Minibinder design against an HTH marR-type domain-containing protein

Target sequence: MKANSSITSCNCFAIRQAARFVSQLYERHYAKAGITAAQFSLLVYIAEAEKAGMADIAEAMVMERTTLVRALKPLERDGYVVSEPEGKGSRKLLLTLPPKGLQKLNEAVECWHAAQAEYVALVGAQRADDLRQMLLAIPSGKAA

Starting binder sequence: SERYFPGLAFRSKILKILEEGAKKGDNKKAKKKIAKLIKKYSKKFSKKFYKKVRKFVKEFLKNN

Folding the sequences together gives this model.
Amino acid sequence: MKANSSITSCNCFAIRQAARFVSQLYERHYAKAGITAAQFSLLVYIAEAEKAGMADIAEAMVMERTTLVRALKPLERDGYVVSEPEGKGSRKLLLTLPPKGLQKLNEAVECWHAAQAEYVALVGAQRADDLRQMLLAIPSGKAA
Amino acid sequence: SERYFPGLAFRSKILKILEEGAKKGDNKKAKKKIAKLIKKYSKKFSKKFYKKVRKFVKEFLKNN
């Protein structure tokens, strides 16, 4: 009777269940690089962004500022991320990756490729692509 | 991967050139290779991105 539970009609439940399952899949791969999926996402954003200020990162990650500050502390402690004033006298900080952070991120990208391959093998390449596009549309306000 | 993370891929190429130059004691050749790489991809990334890359190169050379 578990397969006929009304909870499976709930969009929130379905998304949260899938997110937990997929997160656990990816985290097993990232563990080989000694970082979490959340840390990987932050490092990638900082590496790719034209401007990686605190507000820019918080918006992109759909995070509150205080949550972001806490998430960045271990990355700064471990030497993967540094913060610098945007310019002389600026109170705004920009985040960058020193060589140690770039090296760690490259290691983690290999783990990401392995996780991507496992996910695609499980779900199917077309369905994986379609689902990702649909999910990204939700927070952007660009619905079907 | 360059397809998914082009900024990381470019920064990684820069870092490899810098590390090779430091190992061989030829930072002048490393700078020349970097200048050529930036010119080759000059329209791929923003002016701000290249400013960050140039700052990264300067800091690396100062410490190595």

All structures and binding outcomes described here were predicted by computation, and none was measured.

Step 1 made P6→S + G7→S in the starting binder, which served as the first reference. Following these replacements, the binder was predicted to bind far more weakly. Both positions lay at the start of helix 1, where P6 had grazed target E48 and the G7 backbone had hydrogen-bonded to it. The variant could not be placed reliably on the target. Proline and glycine have unusual backbone preferences, so losing them may have disturbed the entry into the helix, though their effects could not be separated. The pair was dropped.

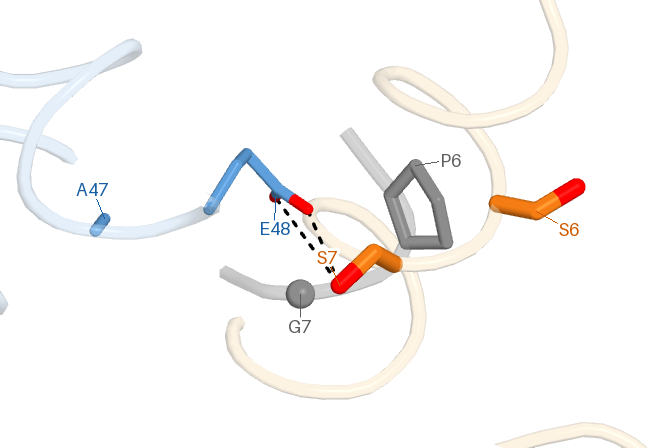
P6→S + G7→S near target A47 and E48, with old side chains in gray, new ones in orange and target residues in blue. These views use one predicted model apiece and draw its polar contacts as dashes; the text follows the consensus of the predictions, so the two can differ.

Step 2 introduced S1→D + F56→Y, which lowered predicted binding and was not kept. At the binder's N-terminus, D1 gained a hydrogen bond to target H113 but brought its negative charge close to target E110. In helix 3, F56 had packed against target P98, P99 and L102, whereas Y56 only skimmed that patch. Charge repulsion, a hydroxyl poorly suited to a nonpolar surface, or both could explain the loss.

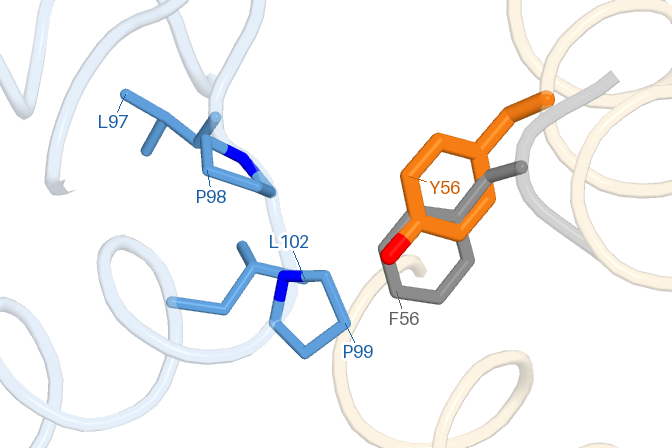
F56→Y beside target L97, P98, P99 and L102.

Step 3 tried E19→D + F56→K, and predicted binding suffered. In helix 1, the shorter D19 lost the hydrogen bond that E19 had made to target Q103. K56 left the target's proline and leucine patch for a salt bridge with target E84 and contact with T96, while binder L15 lost its packing on target L102. The new salt bridge apparently did not repay these losses, and the reference stayed as it was.

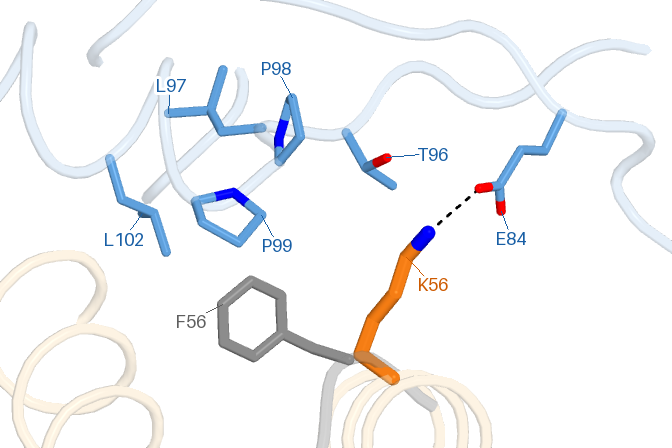
F56→K with target E84, T96, P98, P99 and L102.

In step 2's and step 3's wake the starting binder was still the reference, and in step 4 the S12→M + K24→T variant showed better predicted binding than it. In helix 1, S12 had hydrogen-bonded to target N106, whereas M12 packed against both L102 and N106 of the target. Binder position 24 had no lasting target contact with either side chain. A longer, nonpolar residue covering more of target L102 was the likelier source of the gain, although neither replacement was tested alone. Both were carried forward in the new reference.

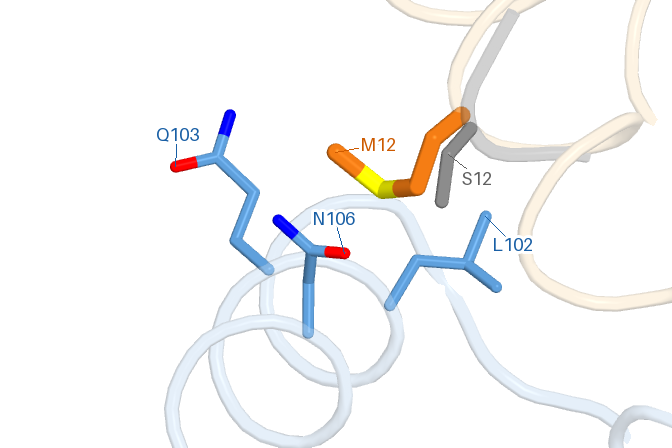
S12→M beside target L102, Q103 and N106.

Step 5 combined Y4→T + K52→F, and modelled binding seemed far weaker than for the reference. In the binder's N-terminal loop, Y4 had rested on target W112 and H113, while T4 reached only W112. In helix 3, K52 had hydrogen-bonded to the backbone of target I46 and A49. F52, with no side-chain donor, lay against target E50 and K51 instead. The binder also lost the contact of F5 with target F40 and the hydrogen bonds from G7 to target E48 and from S46 to target E50. Such scattered losses suggested a shift in how the whole binder sat, and the pair was discarded.

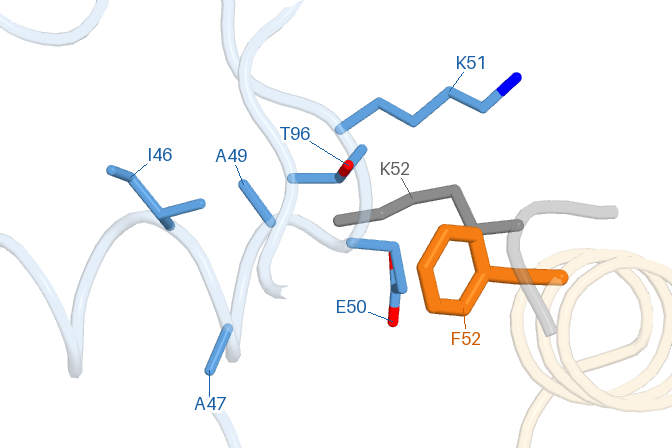
K52→F with target I46, A47, A49, E50 and K51.

Following R11→E in step 6, the binder was predicted to bind more strongly. R11, in helix 1, had packed on target L102 and hydrogen-bonded to the backbone of target A47. E11 kept the packing, and binder K52 took over the bond to A47 while giving up its contact with target E50. Removing the arginine may have let the lysine settle against this stretch of target backbone without a competing positive group. This variant became the reference.

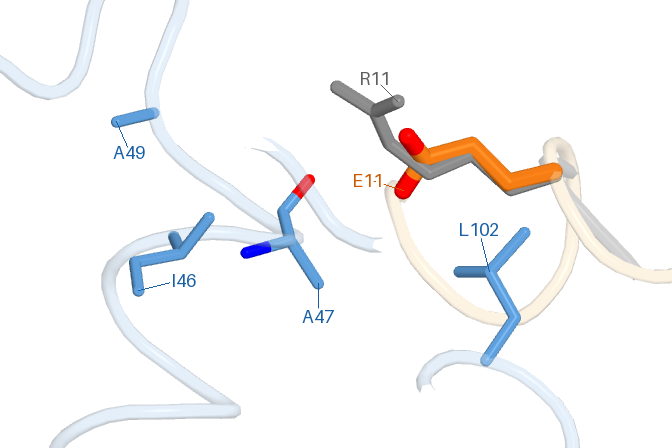
R11→E with target I46, A47, A49 and L102.

Introducing P6→Y + E11→Y in step 7 sharply lowered predicted binding. The reference had a light contact from P6 to target E48 and packing from E11 to target L102, but the variant gave no trustworthy bound arrangement to compare with these. Loss of the proline at the start of helix 1 or crowding by either new ring might have been responsible. Neither replacement was kept.

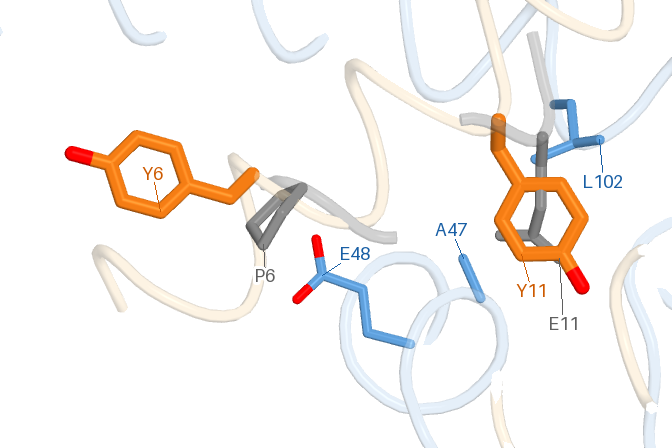
P6→Y + E11→Y near target A47, E48 and L102.

Step 8 tested K48→R, and predicted binding was essentially unaffected. K48, in helix 3, had lain against target E50, and R48 reached target K51 as well. Both side chains are long and positive, so they probably suited the nearby glutamate about equally. The reference kept K48.

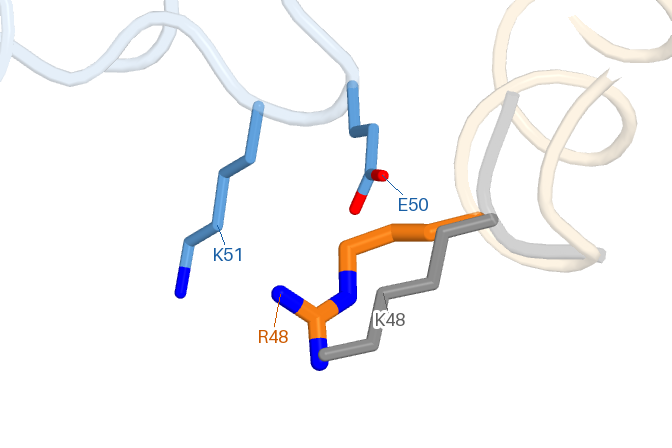
K48→R beside target E50 and K51.

The Y4→E + L61→V variant of step 9 showed roughly unchanged binding in the prediction. E4 still packed on target W112 but lost the tyrosine's contact with target H113, and binder S46 added packing on target E50. Position 61, in helix 3, made no persistent target contact before or after. The aromatic ring at binder position 4 thus looked dispensable, but the pair brought no gain and was not adopted.

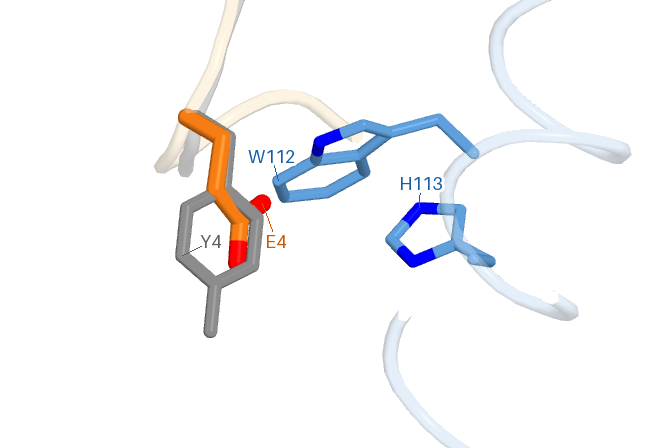
Y4→E beside target W112 and H113.

In step 10, computed binding strength for the N27→F variant seemed level with the reference. This position lay in helix 2, and neither asparagine nor phenylalanine engaged the target there. The added hydrophobic surface presumably had no partner to bury itself against, and N27 stayed.

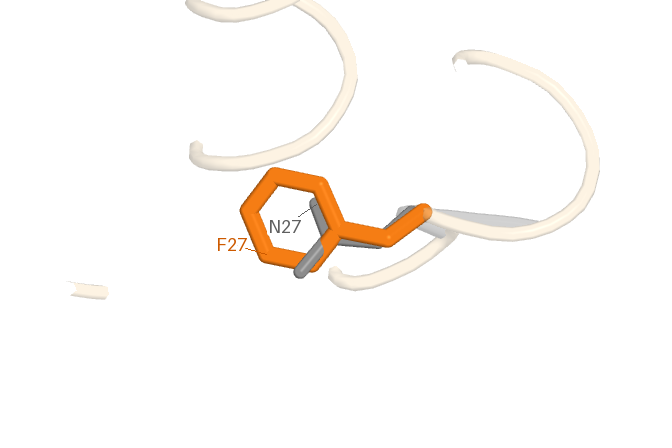
N27→F, with no target residue close enough to be drawn.

Following K23→A + S46→T in step 11, the binder was expected to bind about as strongly as before. Position 23, in helix 1, held no regular contact with the target in either form. In the loop before helix 3, T46 preserved the hydrogen bond from S46 to target E50, consistent with both residues carrying a hydroxyl. The reference was unchanged.

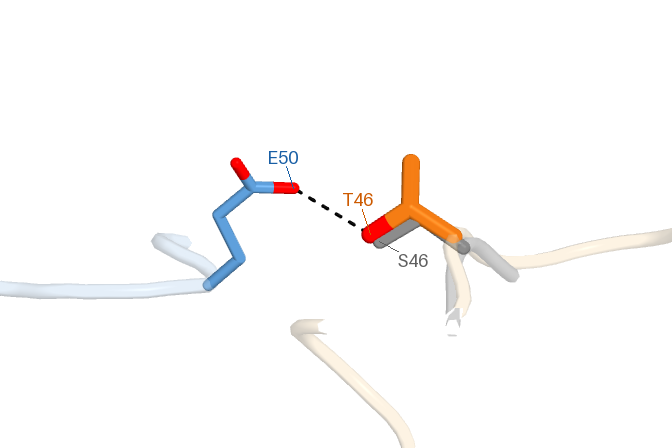
S46→T beside target E50.

Step 12 introduced L8→A + M12→S, which reduced predicted binding. In helix 1, A8 kept the backbone hydrogen bond to target E48 but lost the leucine's packing on target L105. S12 went back to hydrogen-bonding with target N106 in place of the methionine's packing, and binder F56 also lost contact with target L102. Shortening both side chains probably left the nonpolar face of this target helix less well covered, though the share of each was unknown. L8 and M12 were retained.

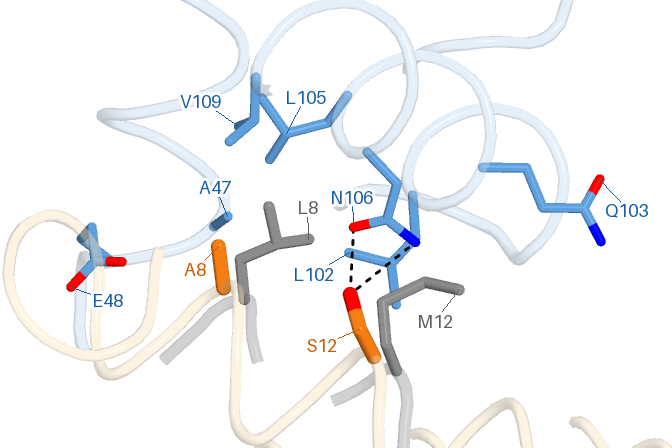
L8→A + M12→S with target E48, L102, L105 and N106.

With F60→Y in step 13, modelled binding was largely unaffected. Either ring at this helix 3 position packed on target P99, and the variant also gained packing between binder S46 and target E50. Unlike the tyrosine tried at position 56, Y60 held its contact, which suggested there was room for a hydroxyl here. It was not carried forward.

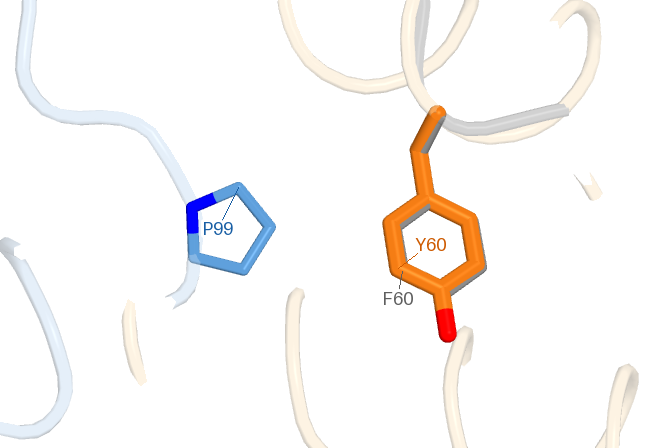
F60→Y beside target P99.

In step 14, the S46→T + K48→R variant showed much the same predicted binding as the reference. T46 both hydrogen-bonded to target E50 and packed against it, while R48 touched target K51 in addition to E50. These conservative replacements had each appeared in a neutral variant, and together they suggested that extra contact with this charged target loop was worth little. Neither was adopted.

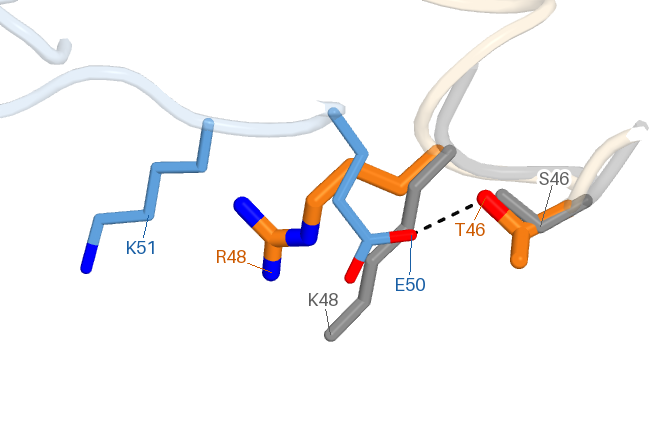
S46→T + K48→R beside target E50 and K51.

Step 15 made Y4→E alone, and predicted binding strength seemed on a par with the reference. As in step 9, the glutamate kept contact with target W112 and gave up H113. T4 had lost the same contact in step 5, so this result pointed toward K52→F as the more damaging part of that pair, although threonine need not behave like glutamate. The reference kept Y4.

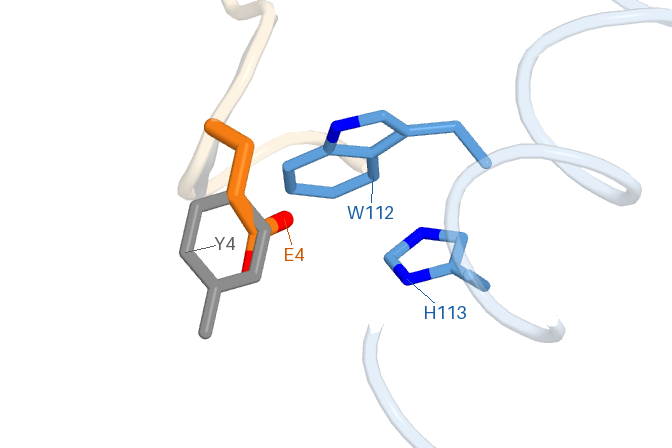
Y4→E with target W112 and H113.

Following G7→N in step 16, the binder was computed to bind about as well as before. N7 kept the backbone hydrogen bond to target E48, added a bond to that residue's backbone and packed against it. Binder L8 also gained contact with target A47, and binder K52 with target E50. The contacts did not explain why these additions brought no benefit. G7 stayed, but glycine was evidently not essential, which cast more suspicion on the loss of P6 shared by steps 1 and 7.

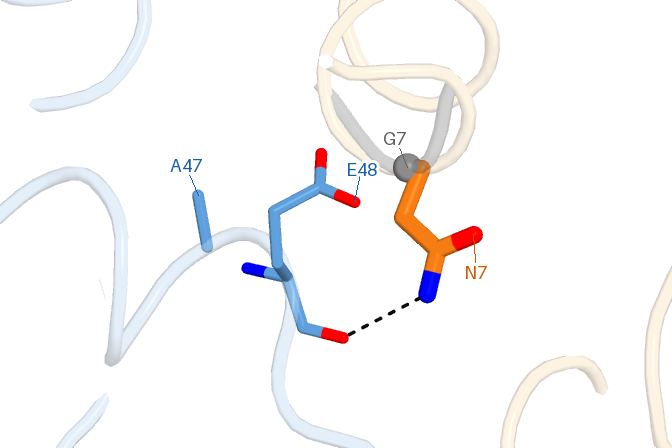
G7→N beside target A47 and E48.

Introducing E11→L in step 17 left predicted binding intact. L11 packed on target L102, as the glutamate had. Since an uncharged side chain served about equally well, the gain in step 6 probably came from removing arginine more than from adding a negative charge. E11 remained in the reference.

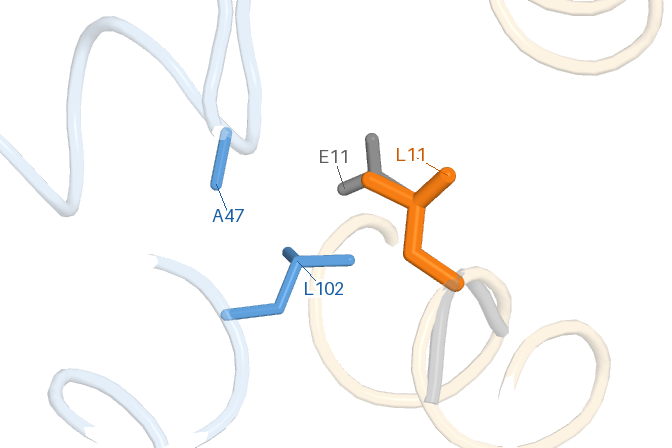
E11→L with target A47 and L102.

Step 18 made K55→A + F56→P, and predicted binding suffered badly. A55 lost the lysine's salt bridge with target E84, P56 lost the ring's packing on target P98, P99 and L102, and binder F60 came away from target P99. Proline within a helix also removes a backbone hydrogen bond, so helix 3 may have been distorted as well as stripped of contacts. These effects could not be told apart, and the pair was dropped.

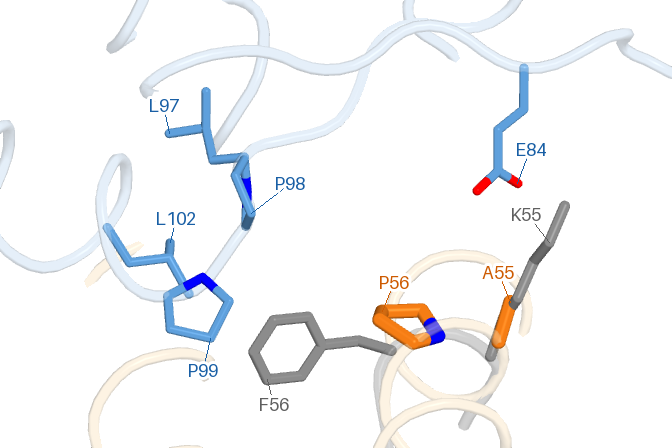
K55→A + F56→P with target E84, P98, P99 and L102.

In step 19, the F5→L variant showed far poorer predicted binding. From the binder's N-terminal loop, F5 had nestled among target F40, V44, V109 and W112, and with leucine no dependable complex emerged. As this was a single replacement, it suggested that hydrophobicity alone was not enough and that the pocket needed the size or flat aromatic face of phenylalanine. F5 was retained.

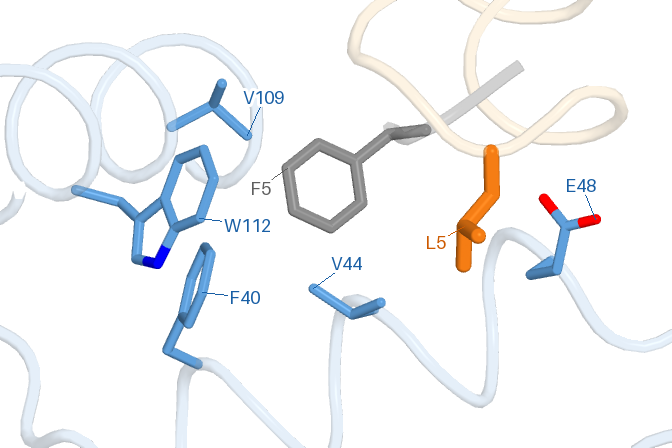
F5→L with target F40, V44, V109 and W112.

The best design overall was the reference set in step 6, which carried R11→E + S12→M + K24→T. It was predicted to bind far better than the starting binder, and its interface was modelled with confidence.

Final binder sequence: SERYFPGLAFEMKILKILEEGAKTGDNKKAKKKIAKLIKKYSKKFSKKFYKKVRKFVKEFLKNN

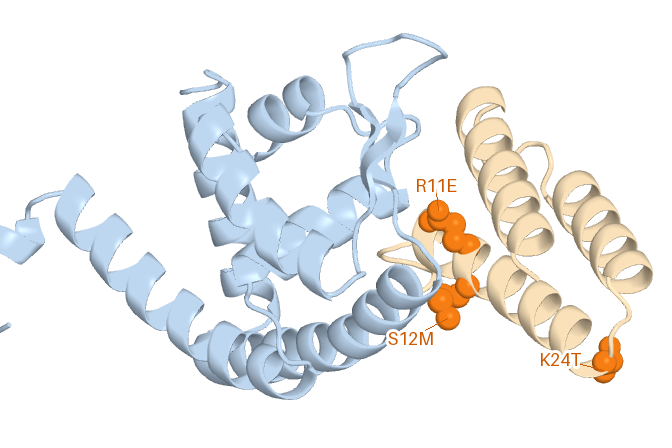
The whole final complex, with the target in pale blue, the binder in pale orange and the side chains that differ from the start as orange spheres.

Taken together, the predictions favored a binder that covered two nonpolar areas of the target. The pocket formed by target F40, V44, V109 and W112 called for phenylalanine at binder position 5, the clearest single requirement. The surface around target P98, P99, L102 and L105 was best served by sizeable aliphatic side chains at binder positions 8 and 12 and phenylalanine at 56, although that evidence came from paired replacements. Binder L15, which was never varied, and either aromatic ring at 60 completed the cover. Around these areas, the favored designs kept polar links from binder K52 to the backbone of target I46, A47 and A49, from K55 to target E84, from E19 to target Q103, and from the backbone of positions 7 and 8 to target E48.

The predictions also favored glutamate or leucine over arginine at binder position 11, and tolerated some change at 4, 7, 46 and 48 without rewarding extra contacts. They argued against leucine at position 5 and, less directly, against replacing P6, shortening 8 and 12 together, removing the hydrogen-bond donor at 52, or putting tyrosine, lysine or proline at 56.